Designing a minibinder against a ChrR-like cupin

The surface covered by the binder on this ChrR-like cupin domain-containing protein was mostly loops, with a short stretch of helix and a few strand residues. It mixed prolines and other nonpolar side chains with lysines and acidic groups.

Target sequence: MNINTGTFKSLEVLVNTTELNDDEWINFPEYGFRQYFLWKNVDTGGTIALLEFQKGGCIPIKHIHASNQFMFCLEGEYEYIDVGFMLKSGCFYMNPKDHPHGPTLAHQFSRLIEIYDGPHYYEKPAYHTDESIGDFVKKENQENRLKQ

Starting minibinder, 91 residues: MSENVEILKEEEDLLIVRLKLKSGRELKLALAKIKIKEEGKKVYVYKLIIAEGKKGLKNKILIKSNVNSEEVRKKAVEKFKEIIEELEKND

The two are predicted to dock like this:
């Protein structure tokens, strides 16, 4: 495993995404997707992860992020239902900090790179575990639009 | 399905419709079949997603079954249609 958990000044990271360790995947079976962290920055809370959604897989709720989220679609058809646009192979989407988005729906098997430039959430969403989520903004229990 | 319903996608494992309510509200509804594993066995879940513009959303499981059959799919579609009818009545 060549996961770099330090800062951007840390050692280089090389990962062959076609030969990933099955034990490192974090599975969300009720939502039809799985997550594989490629890199984490424990100082900033930033992460880079590979997401794989089976056809019909989804993020079930509208929510906001505590940091900017960058999505790059490697393959598939991944819809942001609330705004009605589709990420297809080659599509890039930056979701700014505090911008509400979701739910999502994968129309086909979809594979995406997900990047956060800092902590993911102000509060842990119900569909995440402590292991599947990036860092929190622990000192700020701010109003949060993850409900419903 | 009623005349207020526009089918946007209709596949064996994914049905997406747009529902135009008499009040002028427009909803997008999806019925998706998801294959998962529970205790080492395949389980098929038919999931409902309802979205209304920027408001979001309801998301819920309609059927969970260890059998991948046309009969289960038909039951899921019937539940989906019933939800559409209830939305129209309660508009």
């Amino acid at each position: 495993m060549n996961i770099n958990t330090g800062t951007f000044k840390s050692l280089e990271v090389l990962v062959n995404t076609t030969e990933l360790n099955d034990d490192e995947w974090i599975n969300f079976p009720e939502y039809g997707f799985r997550q594989y962290f490629l890199w984490k920055n424990v100082d900033t809370g930033g992460t880079i992860a590979l997401l794989e959604f089976q056809k019909g897989g989804c993020i079930p709720i509208k929510h906001i992020h505590a940091s900017n989220q960058f999505m790059f679609c490697l393959e598939g058809e991944y819809e942001y239902i609330d705004v009605g646009f589709m990420l297809k192979s080659g599509c890039f989407y930056m979701n700014p900090k505090d911008h509400p988005h979701g739910p999502t729906l994968a129309h086909q098997f979809s594979r995406l790179i997900e990047i956060y430039d800092g902590p993911h959430y102000y509060e842990k969403p119900a569909y995440h575990t402590d292991e599947s989520i990036g860092d929190f903004v622990k000192k700020e229990n701010q109003e949060n639009r993850l409900k419903q | 399905m009623s005349e207020n319903v526009e089918i946007l996608k209709e596949e064996e494992d994914l049905l997406i419709v747009r529902l135009k309510l008499k009040s002028g509200r427009e909803l997008k509804l999806a019925l998706a079949k998801i294959k998962i594993k529970e205790e080492g066995k395949k389980v098929y879940v038919y999931k409902l997603i309802i979205a209304e513009g920027k408001k979001g959303l309801k998301n819920k499981i309609l059927i969970k079954s260890n059998v991948n059959s046309e009969e289960v799919r038909k039951k899921a579609v019937e539940k989906f249609k019933e939800i559409i009818e209830e939305l129209e009545k309660n508009d």

All structures and binding outcomes described here were predicted by computation rather than measured.

The first mutant changed binder Ile16 to Gln in strand 2 and Lys64 to Leu in strand 5. Neither had assignable contacts, because the starting design could not be placed reliably on the target. The pair underperformed the start in silico, and its placement was still uncertain.

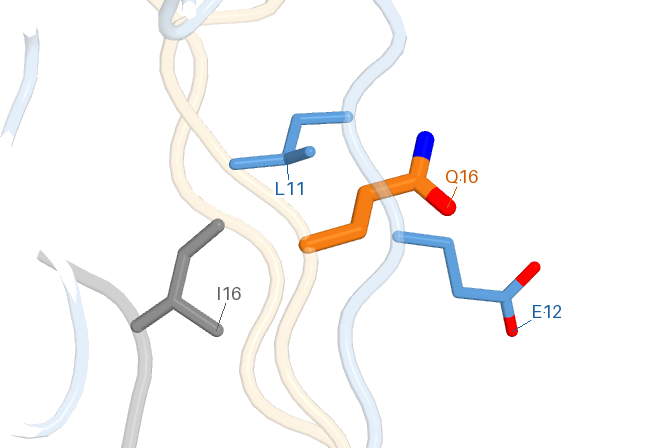
Ile16 to Gln near target Leu11 and Glu12, with the earlier binder overlaid on the new pose, the old side chain gray, the new one orange and target residues blue. Dashes in these pictures mark polar contacts in a single prediction; only those that persist from model to model count as bonds in the text.

Next, binder Lys9 to His in strand 1 was combined with Lys35 to Val in strand 3. This too underperformed the start, with no dependable interface to explain why.

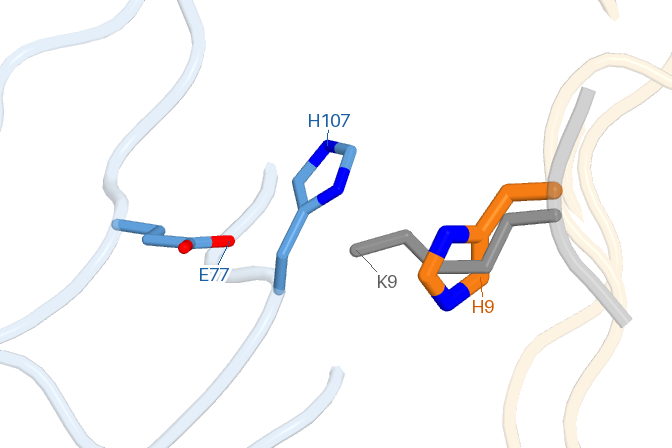
Lys9 to His, with target Glu77 and His107.

Leu14 to Asn made a position in binder strand 2 polar. The mutant underperformed the start and found no clear binding position.

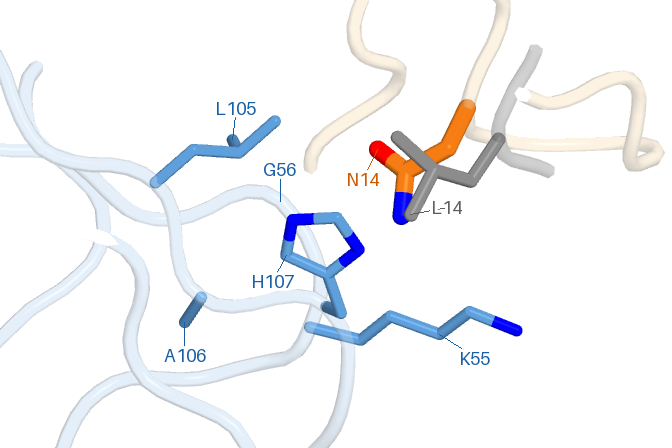
Leu14 to Asn, with target Lys55, Leu105 and His107.

Asp13 to Thr removed a negative charge from a binder loop. The start outperformed it, and the modelled complex remained unreliable.

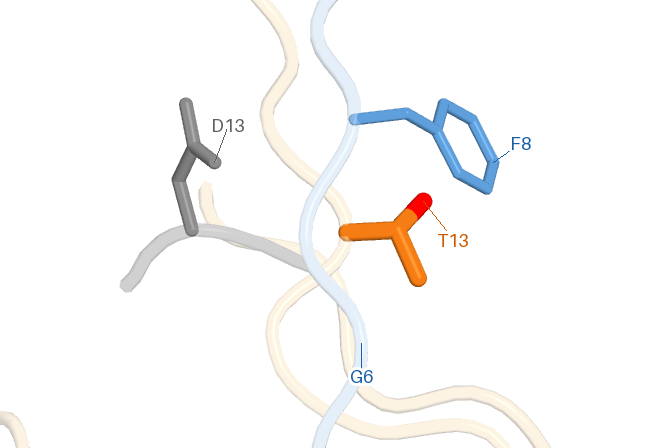
Overlay of Asp13 to Thr, with target Gly6 and Phe8.

Leu57 to Ile exchanged one aliphatic side chain for another in binder strand 5. It roughly matched the start in silico, remained poorly placed and was not kept.

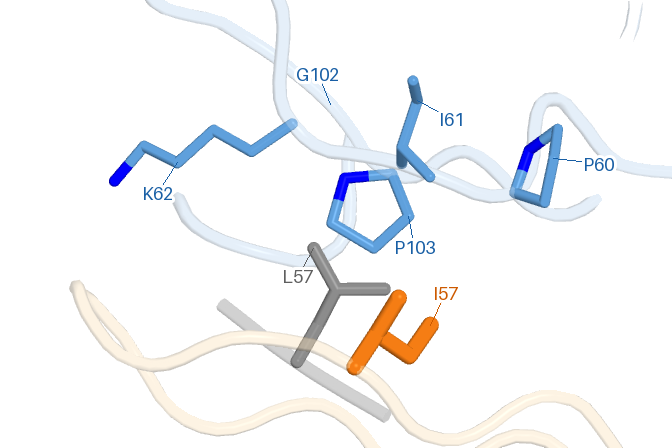
Leu57 to Ile, with target Pro60, Lys62 and Pro103.

Ile49 to Trp put a bulky ring on binder strand 4. It underperformed the start, again without trustworthy contacts to interpret.

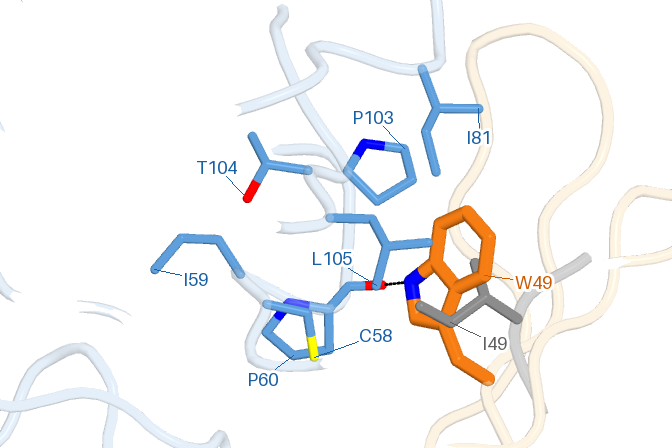
Ile49 to Trp, with target Cys58, Ile81 and Pro103.

Leu57 to Ser put a small polar side chain on binder strand 5. It outperformed the start by a wide margin in silico and became the best design so far. The binder now had a well-defined position, with its Ser57 hydrogen bonding to the backbone of target Lys62 and resting against target Pro103. A short hydroxyl side chain probably suited this loop because it could approach closely and satisfy a backbone group, whereas leucine and isoleucine are bulkier and offer no such bond.

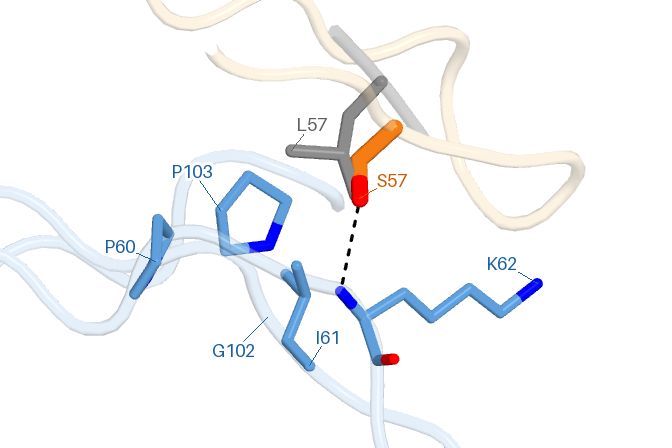
Leu57 to Ser, with target Ile61, Lys62 and Pro103.

On that background, Lys28 to Leu replaced a strand 3 residue that formed a salt bridge with target Glu79 and lay against target Ile81. The mutant underperformed. Leucine kept the nonpolar contact but lost the charge pair, the likely cost, and binder Leu14 also came away from target Lys55.

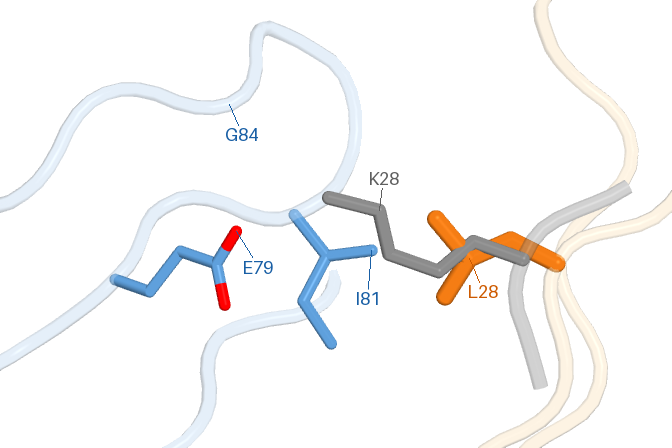
Lys28 to Leu, with target Glu79 and Ile81.

Ile34 to Val shortened a strand 3 side chain that touched target Gln54 and Gly56. It underperformed the best design so far. Valine retained both partners, binder Lys47 switched its hydrogen bond from the backbone of target Glu30 to that of Gly56, and binder Lys64 gained a salt bridge to target Glu30. These contacts did not readily explain the decline.

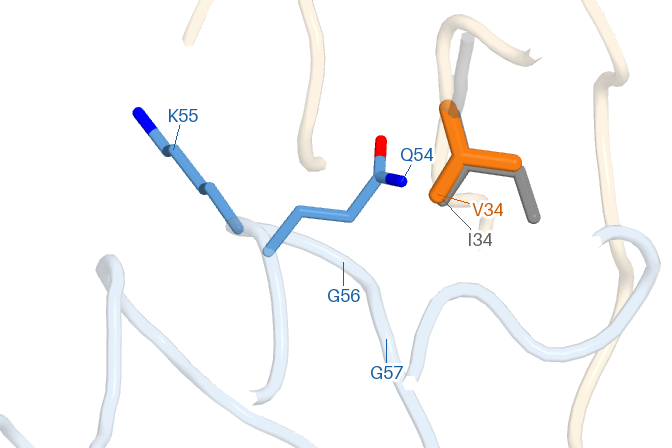
Overlay of Ile34 to Val, with target Gln54 and Gly56.

Lys54 to Ser altered a binder loop residue that hydrogen bonded through its backbone to target Lys62 and leaned on target Val83. Performance in silico was about unchanged, and the replacement was dropped. Serine only grazed target Lys62, suggesting that the original contacts contributed little.

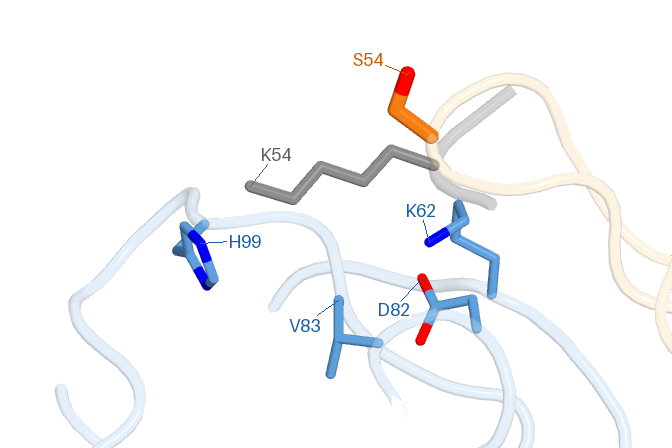
Lys54 to Ser, with target Lys62, Asp82 and Val83.

Asn59 to Phe replaced a strand 5 residue lying against target Pro60. This mutant outperformed the best design so far and was carried forward. The ring reached target Tyr31 and Cys58 as well as Pro60, and probably covered this largely nonpolar patch better than a small amide could. Elsewhere, binder Lys47 traded the backbone of target Glu30 for those of Tyr31 and Gly56, binder Lys54 paired with target Asp82, and binder Lys9 left target His107.

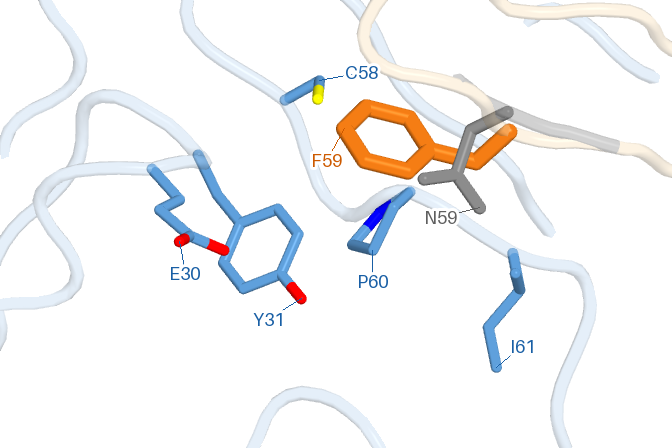
Asn59 to Phe, with target Tyr31, Cys58 and Pro60.

Phe59 to Ser then changed that ring, together with binder Ile61 to Leu, a strand 5 position touching target Glu30. The pair underperformed severely. Serine barely reached target Pro60, leucine held no consistent contact, and binder Ile49 lost target Ile81. Uncovering the nonpolar patch was a plausible cause, although the two replacements could not be separated.

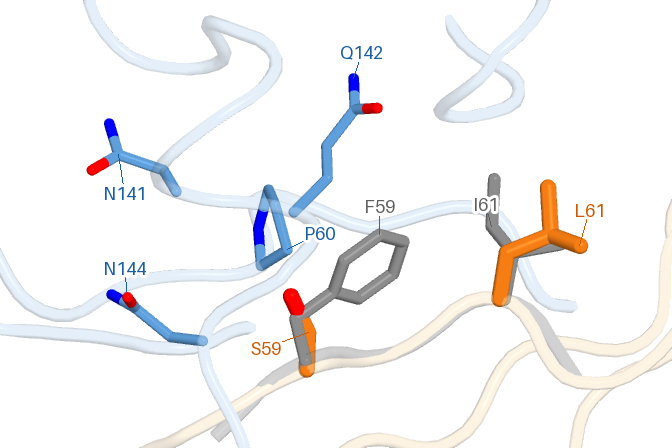
Overlay of Phe59 to Ser and Ile61 to Leu, with target Pro60, Asn141, Gln142 and Asn144.

Lys33 to Gln in strand 3 came with Lys47 to Asn in strand 4. The first lysine had only brushed target Lys55, while the second hydrogen bonded to the backbones of target Tyr31 and Gly56. In silico the mutant outperformed the best design so far, and both replacements were kept. Binder Gln33 stayed peripheral, and Asn47 bonded to the backbone of target Glu30. Binder Lys9 regained target His107, while binder Lys54 lost its backbone bond to target Lys62. The gain may have come from a shorter, less flexible hydrogen bond donor or from less positive charge near target Lys55, but neither replacement was tested alone.

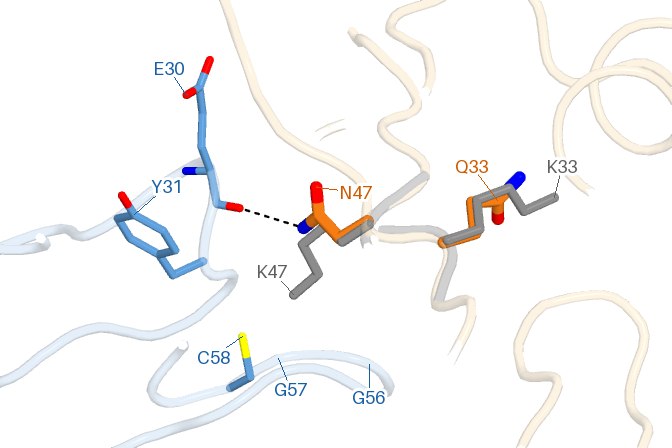
Lys47 to Asn and Lys33 to Gln, with target Glu30, Tyr31 and Gly56.

Tyr46 to Trp, at a strand 4 position with no persistent target contact, was paired with Lys54 to Asn, where the binder loop now just skimmed target Lys62. The result was about level, and neither was retained. The new asparagine stayed equally marginal and the tryptophan found no steady partner. Binder Asn47 lost its bond to target Glu30, hinting that this bond was not essential.

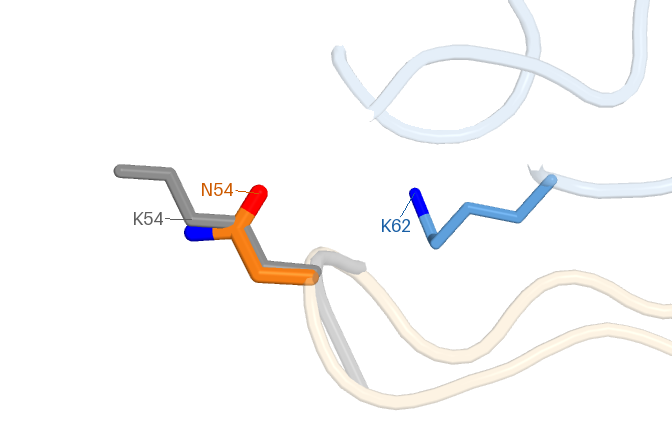
Lys54 to Asn, with target Lys62.

Glu11 to Phe replaced the strand 1 residue that formed a salt bridge with target Lys55. The mutant underperformed by a wide margin and could no longer be placed with confidence. That charge pair, which a phenyl ring cannot supply, probably helped to position the binder.

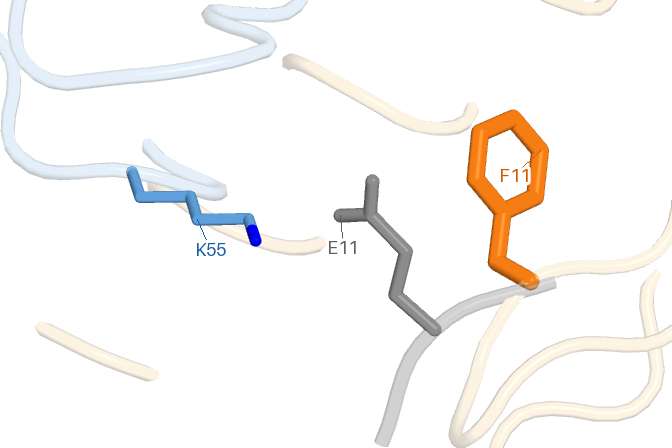
Overlay of Glu11 to Phe, with target Lys55.

Glu11 to Thr and Lys28 to Asn together changed the binder's salt bridge partners for target Lys55 and Glu79. The best design so far greatly outperformed this mutant. Threonine scarcely touched target Lys55, asparagine bonded to the backbone of target Ile81, and binder Ala51 met target Asp82. These contacts apparently could not make up for the lost charge pairs, consistent with the earlier single replacements at both positions.

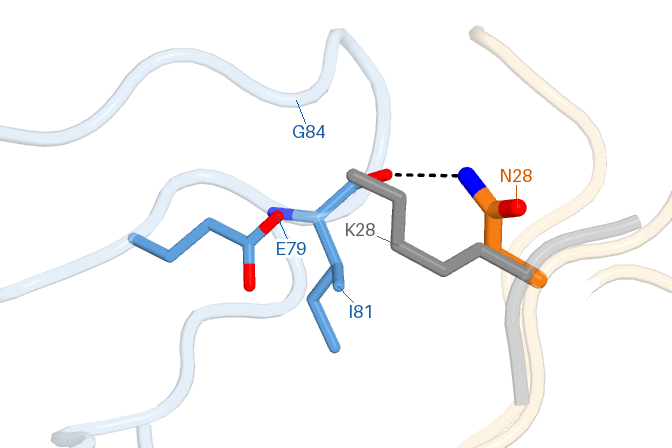
Lys28 to Asn, with target Glu79 and Ile81.

Asn47 to His and Phe59 to Met altered the binder residue bonded to the backbone of target Glu30 and the ring covering target Tyr31, Cys58 and Pro60. Together they underperformed heavily in silico. Histidine bonded to the backbone of target Gly56 instead, and methionine missed target Cys58. Among other shifts, binder Leu14 and Ala51 lost target Leu105 and Ile81, respectively. A flexible chain may have filled the patch less well than a flat ring, but the histidine could equally have been responsible.

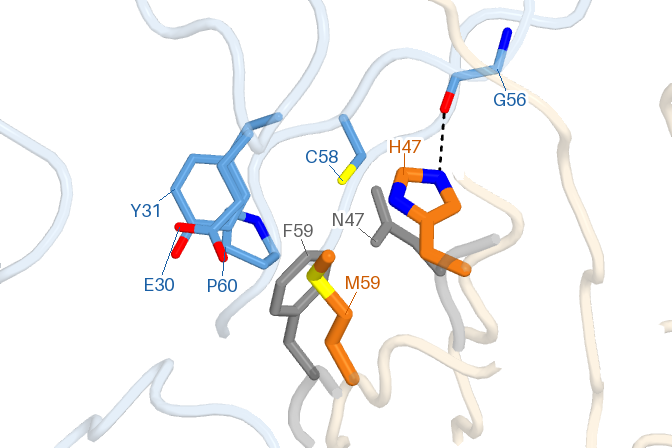
Phe59 to Met and Asn47 to His, with target Tyr31, Gly56, Cys58 and Pro60.

Lys35 to Thr changed a strand 3 residue whose backbone bonded to target Gln54, alongside Lys54 to Asn at the glancing contact with target Lys62. The mutant ran about even with the best design so far and was not adopted. The backbone bond survived, as it needed no particular side chain, and the asparagine only brushed target Lys62, Asp82 and Val83.

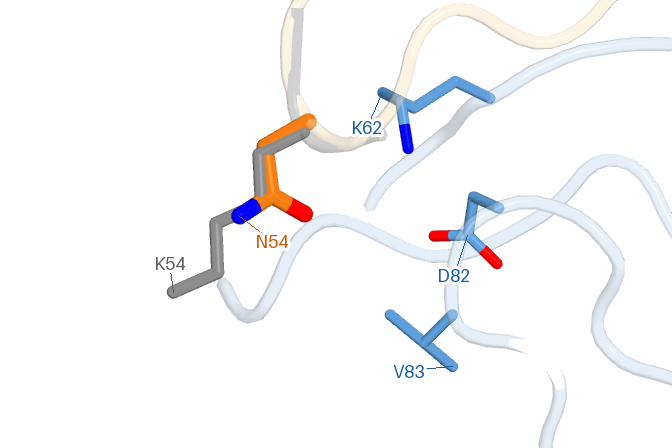
Lys54 to Asn, with target Lys62, Asp82 and Val83.

The best design overall carried Leu57 to Ser, Asn59 to Phe, Lys33 to Gln and Lys47 to Asn. It far outperformed the start in silico and had a confidently predicted interface.

Final sequence: MSENVEILKEEEDLLIVRLKLKSGRELKLALAQIKIKEEGKKVYVYNLIIAEGKKGSKFKILIKSNVNSEEVRKKAVEKFKEIIEELEKND

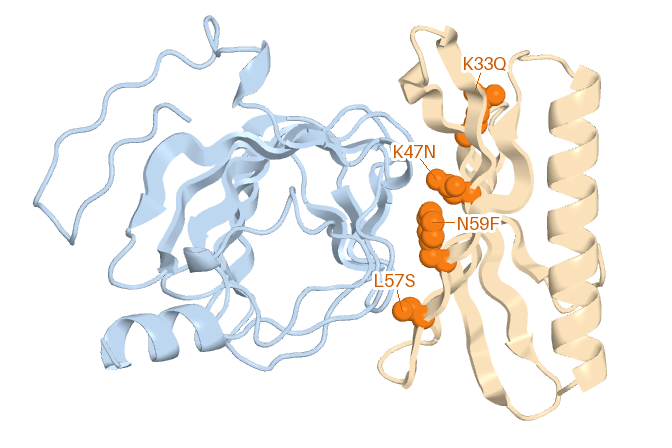
The whole final complex, with the target pale blue, the binder pale orange and side chains that differ from the start as orange spheres.

Against this target, the predictions favored a face of strands combining close packing with complementary charges. Binder position 57 did best with a small hydroxyl against the backbone of target Lys62, and position 59 with an aromatic ring over target Tyr31, Cys58 and Pro60. An acid at binder position 11 matched target Lys55, and a lysine at 28 matched target Glu79. Isoleucine was preferred to valine at binder position 34, and the neutral amides Gln33 and Asn47 were favored as a pair over lysines.

In the final model, binder Leu14 and Ile16 also covered target Leu105, and binder Ile49 and Ala51 covered target Ile81 and Pro103, although none was varied once the binder had a defined position. Binder positions 35, 46 and 54 tolerated the replacements tried on that interface. The predictions argued against bulky aliphatic side chains at binder position 57, uncharged residues at 11 or 28 and, on the less direct evidence of double mutants, giving up the ring at 59 for serine or methionine.